Scientist: The target is a YopX protein domain-containing protein from Gammaproteobacteria.

Target sequence: MTKNIELWDDEANHHIWGVLTDDNKVELTVNDKVKINGELQGNKFDLGQKNNSIWGFLNGDKIELWDDHLHHMSGELT

Starting minibinder: SIELEKKKVSKELRKAIDAAKKALDDLPERLPQFDKNDLKEYKNVFQKIADKIPDYSLKELQRSLRQINLVVKLIKEVIKENQ

All structures and binding outcomes here are computed, not measured.

Does Y42K make this a weaker binder?

Colleague: Not weaker, just about equivalent in the prediction. In helix 2, binder Y42 lies against target K44 and W55. Lysine keeps only W55, and binder L70 loses touch with target W66. The tyrosine ring seems dispensable, but the starting sequence remains the working design.

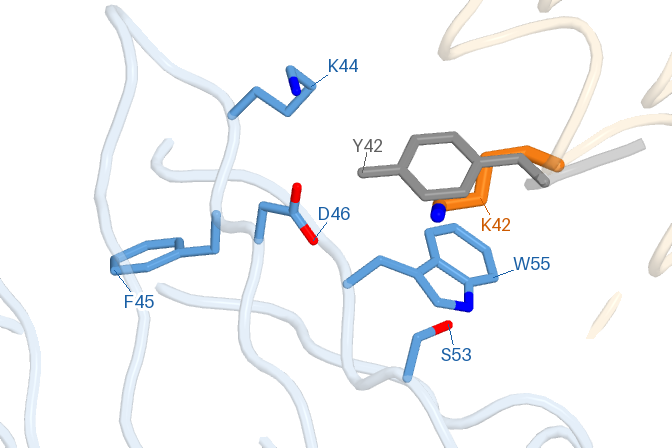
Y42K near target K44, D46 and W55, with the old side chain gray, the new one orange and target residues blue. Only one of the repeated predictions is pictured each time, with dashes for its possible hydrogen bonds; the description keeps to bonds found in a majority of the models.

Scientist: Where does S64L/I68T stand relative to the working design?

Colleague: Far ahead in predicted binding, so both mutations are kept. In helix 3, the new L64 rests on target L70, which serine only grazed, while T68 largely gives up isoleucine's contact there. Binder F46 also reaches that leucine. Rearranged hydrophobic packing may help, but neither mutation can take the credit alone.

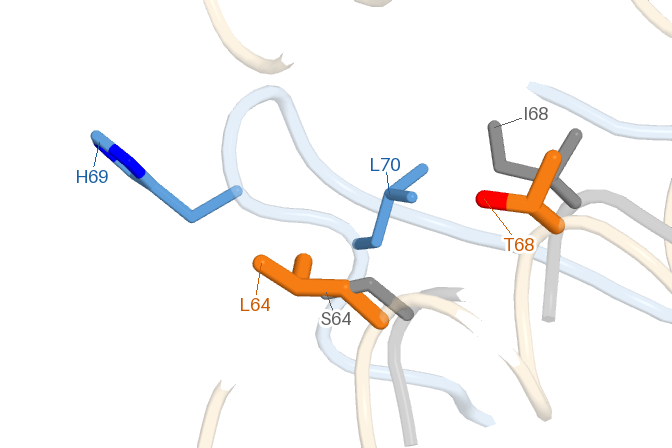
S64L/I68T beside target H69 and L70.

Scientist: Does F46K/V71I weaken or strengthen binding?

Colleague: It greatly weakens predicted binding and is dropped. Binder F46 in helix 2 covered target W55 and L70, and binder V71 in helix 3 met target W55 and W66. The variant cannot be placed reliably. Burying a charge is a plausible cause, though V71I could contribute.

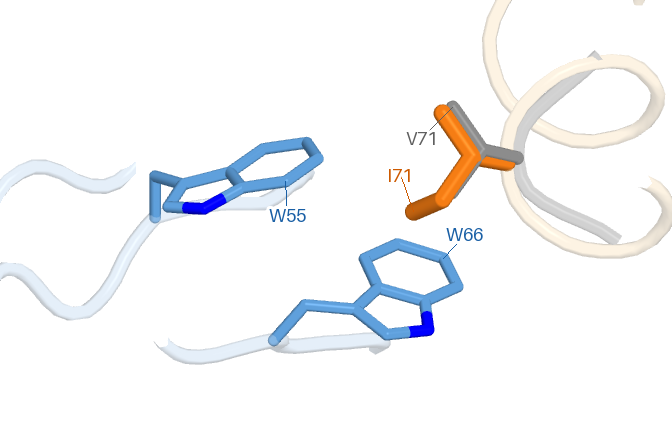
V71I near target W55 and W66, with the variant laid onto the earlier design's pose.

Scientist: Does Y42I favor or disfavor binding?

Colleague: It favors binding in the model and joins the working design. Isoleucine keeps target W55 and releases K44, while binder L70 loosens from target W66 and H72. Lysine kept W55 too without a gain, so a compact, nonpolar side chain may suit that ring better.

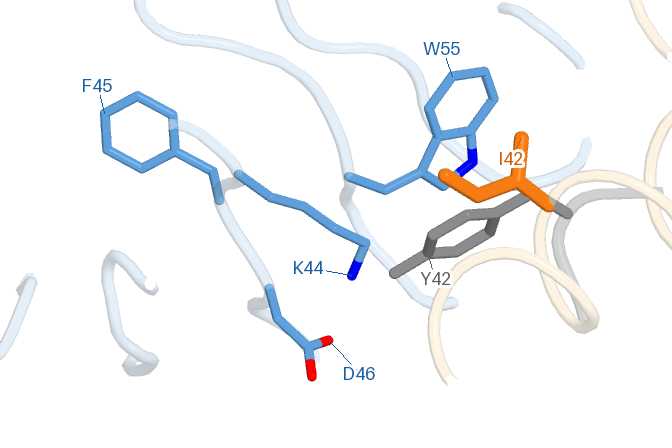
Y42I beside target K44, D46 and W55.

Scientist: Does Q67A bind less or more avidly than the working design?

Colleague: Far less avidly, by prediction. In helix 3, binder Q67 hydrogen-bonds to target D10 and W66 and lies against W66, L70 and H72. Alanine retains only target L70, and binder L27, L39 and F46 lose contacts too, although others form. Glutamine stays, apparently as an anchor.

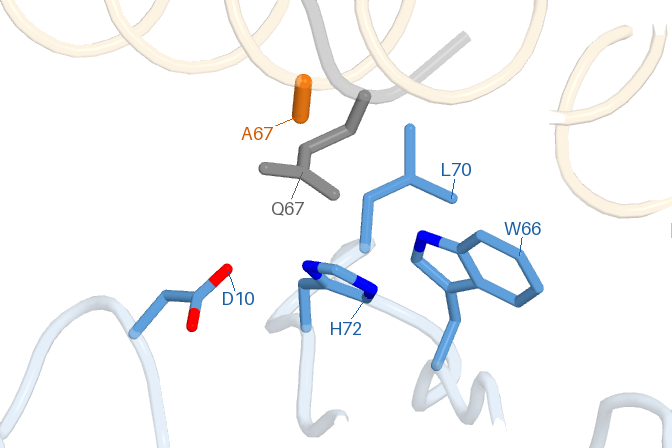
Q67A among target D10, W66, L70 and H72.

Scientist: Does binding rise after F34Y/L70R?

Colleague: No, predicted binding stays about flat, and neither is kept. In the binder's loop, Y34 retains target K44 and F57 but loses N43. In helix 3, R70 replaces a glancing contact with packing against target W66 and H72, a salt bridge to E64 and a hydrogen bond to H72. Added contacts need not mean a better design.

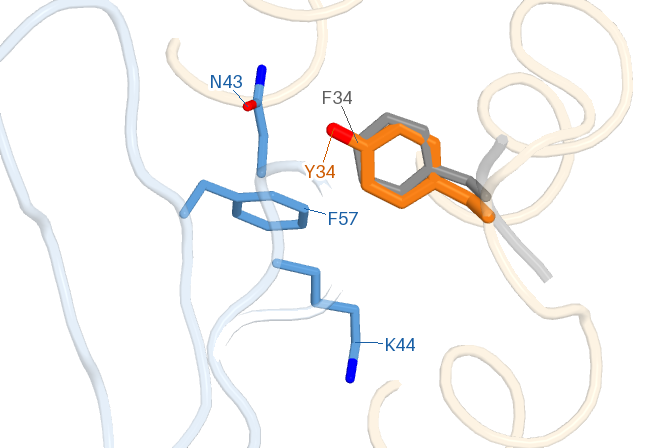
F34Y beside target N43, K44 and F57.

Scientist: Does Q67N make a weaker binder?

Colleague: Yes, a far weaker one in the model, so Q67 stays. Asparagine keeps the amide but is one carbon shorter. It bonds to the backbone of target L70 and loses glutamine's contacts with target D10, W66 and H72, which suggests that reach matters as well as polarity.

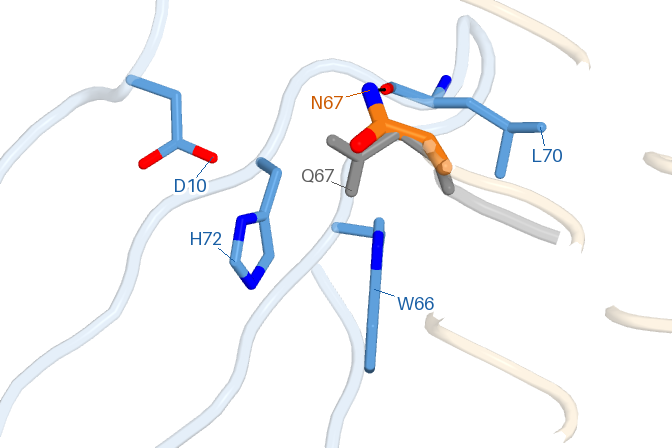
Q67N among target D10, W66, L70 and H72.

Scientist: Where does F34R/I42F stand against the working design?

Colleague: Far behind in predicted binding, so it is discarded. Binder R34 trades packing against target N43, K44 and F57 for a salt bridge to E39. Binder F42 touches target F57 as well as W55, but binder L27, L39 and F46 lose contacts. Either mutation might disturb the fit.

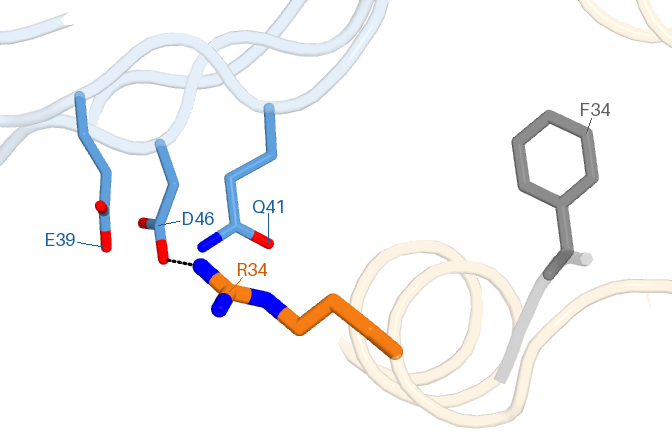
F34R near target E39, Q41 and D46, with the old binder laid onto the new pose.

Scientist: Does L64A/L70T weaken or strengthen binding?

Colleague: It weakens computed binding and is not kept. Binder A64 hardly reaches target L70, where leucine packed, while binder T70 makes fuller contact with target W66. This round cannot separate their effects.

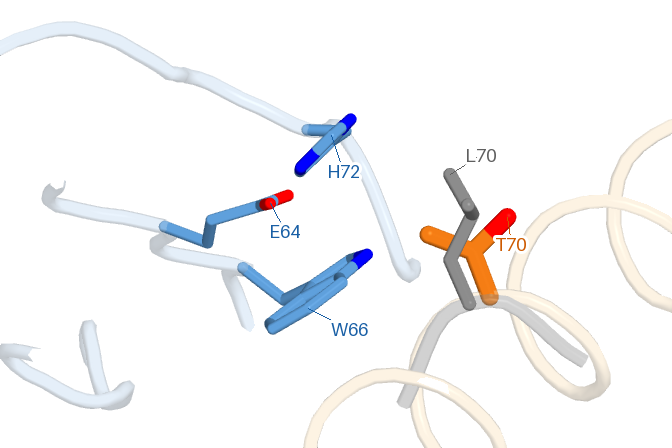
Binder L70T near target E64, W66 and H72.

Scientist: Is L74T/E81D favorable or unfavorable for binding?

Colleague: Favorable, the model says, and both helix 3 mutations are carried forward. T74 keeps leucine's contacts with target F57, E64 and W66. D81 packs against and hydrogen-bonds to target N59, which glutamate only brushed. Binder Q33 gains a bond to target N43 and binder R63 a salt bridge to target E11, while binder Q67 loses target D10. Better polar pairing may explain the joint gain.

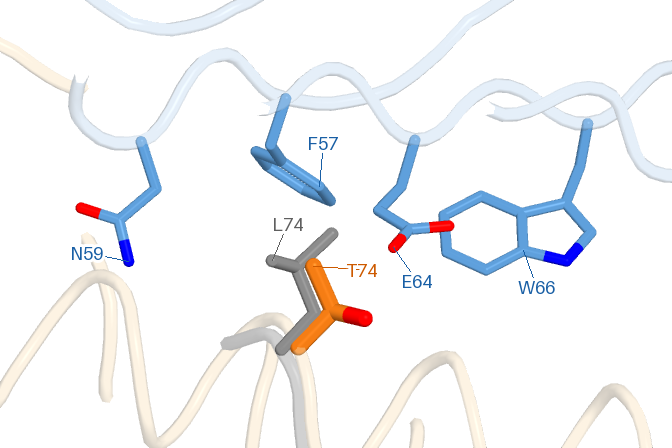
L74T among target F57, N59, E64 and W66.

Scientist: Would V45Q/Q67A bind less or more avidly?

Colleague: Less avidly, as modelled, so the working design stands. In helix 2, Q45 keeps valine's contact with target D68 and adds hydrogen bonds to target W55 and the backbone of D67 and D68. Binder A67 again loses target W66 and H72. The new bonds apparently cannot make up for that.

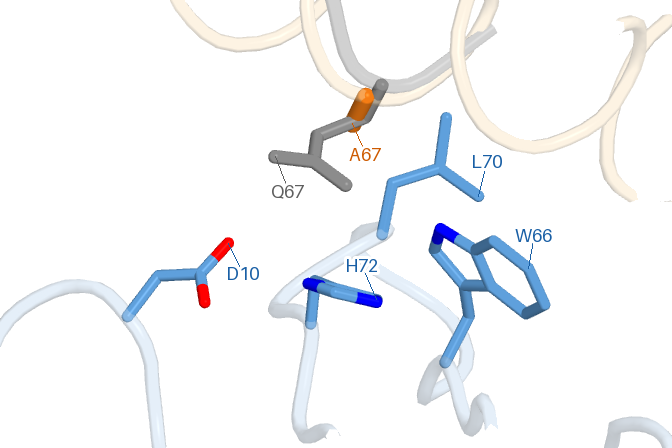
Q67A beside target D10, W66, L70 and H72.

Scientist: Does binding increase with I49N/T74V?

Colleague: No, the prediction is about level, and neither is adopted. In helix 2, N49 exchanges packing against target L70 for a hydrogen bond to the target's D68 backbone. Binder V74, shaped like threonine but without the hydroxyl, keeps the same neighbors. Binder Q67 also slips off target L70.

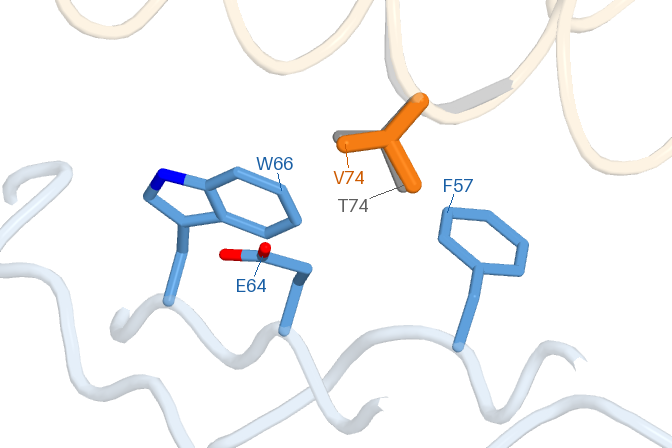
T74V against target F57, E64 and W66.

Scientist: Is the binder weaker with L39F?

Colleague: Not weaker, just comparable in the model, so L39 stays. At this helix 2 position, phenylalanine keeps target K44 and adds F57, but binder F34 loses that same F57. One ring may simply be standing in for another.

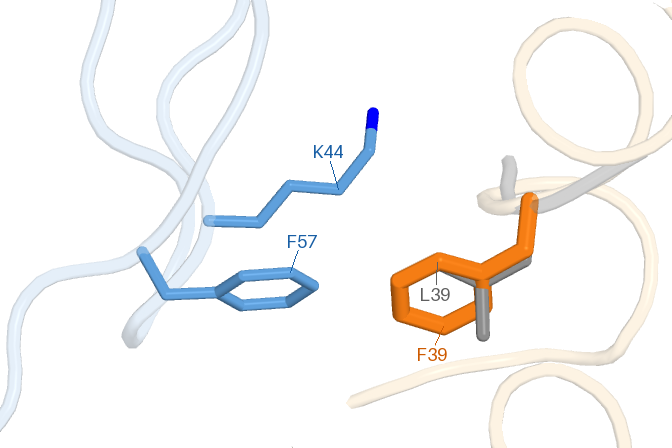
L39F beside target K44 and F57.

Scientist: How does I49Q/V71M compare with the working design?

Colleague: It falls behind in predicted binding and is dropped. Binder Q49 leaves target L70 to bond with the D68 backbone, and binder M71 still touches target W55 and W66. Binder Q33 and Q67 also lose contacts. A similar exchange at 49 was tolerated alongside T74V, so methionine's bulk is a suspect, though it is not isolated.

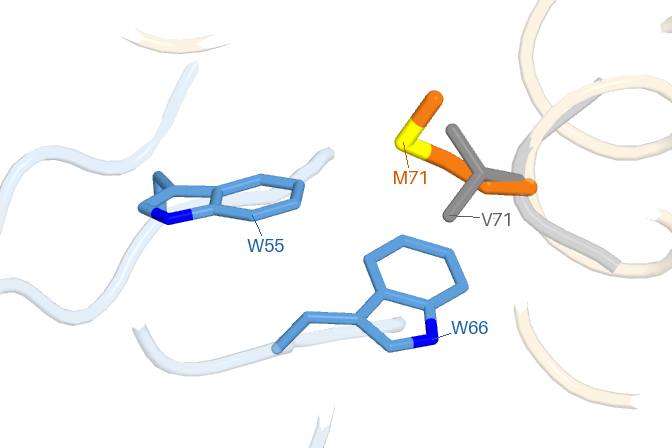
V71M against target W55 and W66.

Scientist: Does L64A alone weaken or strengthen binding?

Colleague: Neither; computed binding is about steady, and L64 stays. Alanine gives up most of the contact with target L70, so that packing appears dispensable here. This cautions against attributing either earlier paired result to leucine's packing alone, although the working design has since changed.

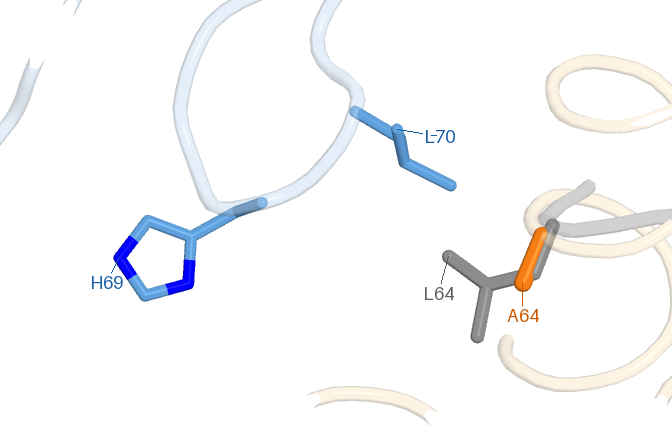
L64A beside target H69 and L70.

Scientist: Does L27V favor or disfavor binding?

Colleague: It is predicted to do neither, and is not kept. In helix 1, binder L27 reaches target F57, whereas valine has no consistent partner. The bond from binder Q33 to target N43 also disappears. Both contacts look peripheral.

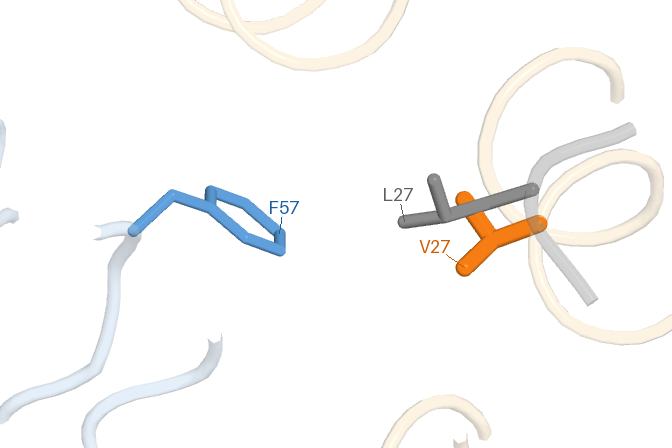
L27V near target F57.

Scientist: Does D38S/T68F bind less or more avidly?

Colleague: About equally, by prediction, so neither is retained. Binder position 38 in helix 2 only skims target K44 either way. Binder F68 settles against target L70, which threonine scarcely met, but binder R63 loses its salt bridge and binder V71 loses target W55. Gains and losses may cancel.

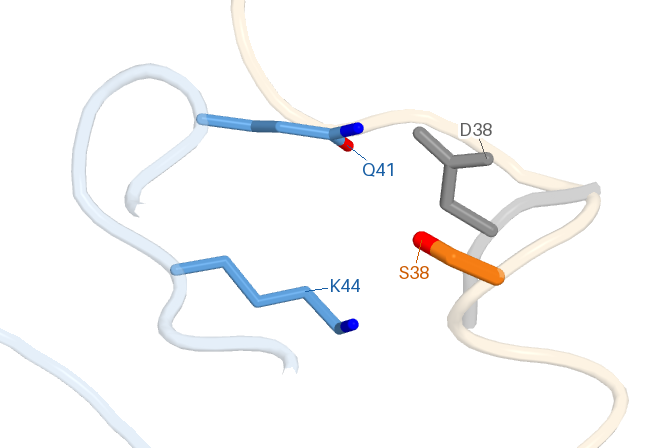
D38S near target Q41 and K44.

Scientist: Does binding rise after V45L/I49M?

Colleague: No, it stays roughly flat in the model, leaving the working design unchanged. Binder L45 keeps target D68 and adds W55, while binder M49 preserves the contact with target L70. These positions seem to tolerate other nonpolar side chains.

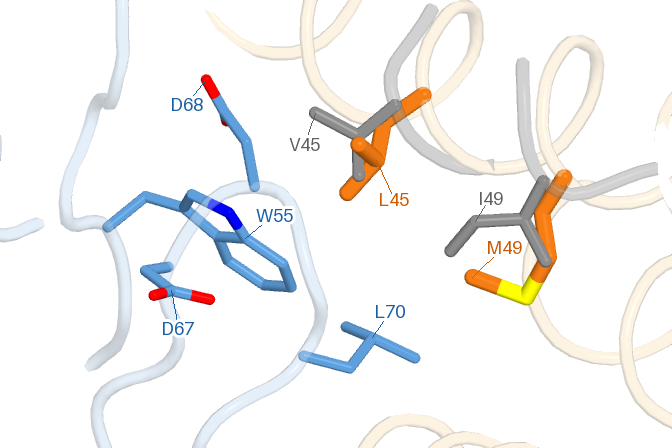
V45L/I49M near target W55, D67, D68 and L70.

Scientist: Which design is best overall?

Colleague: The one carrying Y42I/S64L/I68T/L74T/E81D. It is predicted to bind far better than the start, with a confidently modelled interface.

Its sequence: SIELEKKKVSKELRKAIDAAKKALDDLPERLPQFDKNDLKEIKNVFQKIADKIPDYSLKELQRLLRQTNLVVKTIKEVIKDNQ

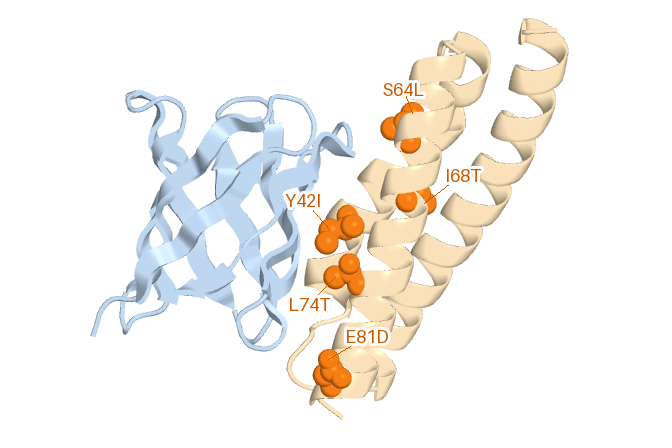
The whole final complex, with the target pale blue, the binder pale orange and side chains that differ from the start as orange spheres.

Scientist: What does this target want from a binder?

Colleague: The predictions favor mostly nonpolar cover for the target's strand residues W55, F57, W66 and L70, supplied chiefly by helices 2 and 3. The clearest preference is binder Q67, long enough to hydrogen-bond to target W66 while packing beside it. Compact, hydrophobic isoleucine is favored at binder 42. Aromatic F34 and F46 and small V71 also look worth keeping on the binder, though that evidence comes from paired mutations.

The binder pairs L64/T68 and T74/D81 are each favored together. Polar links run from binder R63 to target E11 and from binder D81 to target N59. The predictions argue against shortening binder 67 and, less certainly, against charge at 34 or 46 and extra bulk at 71. They give little reason to add contacts for their own sake.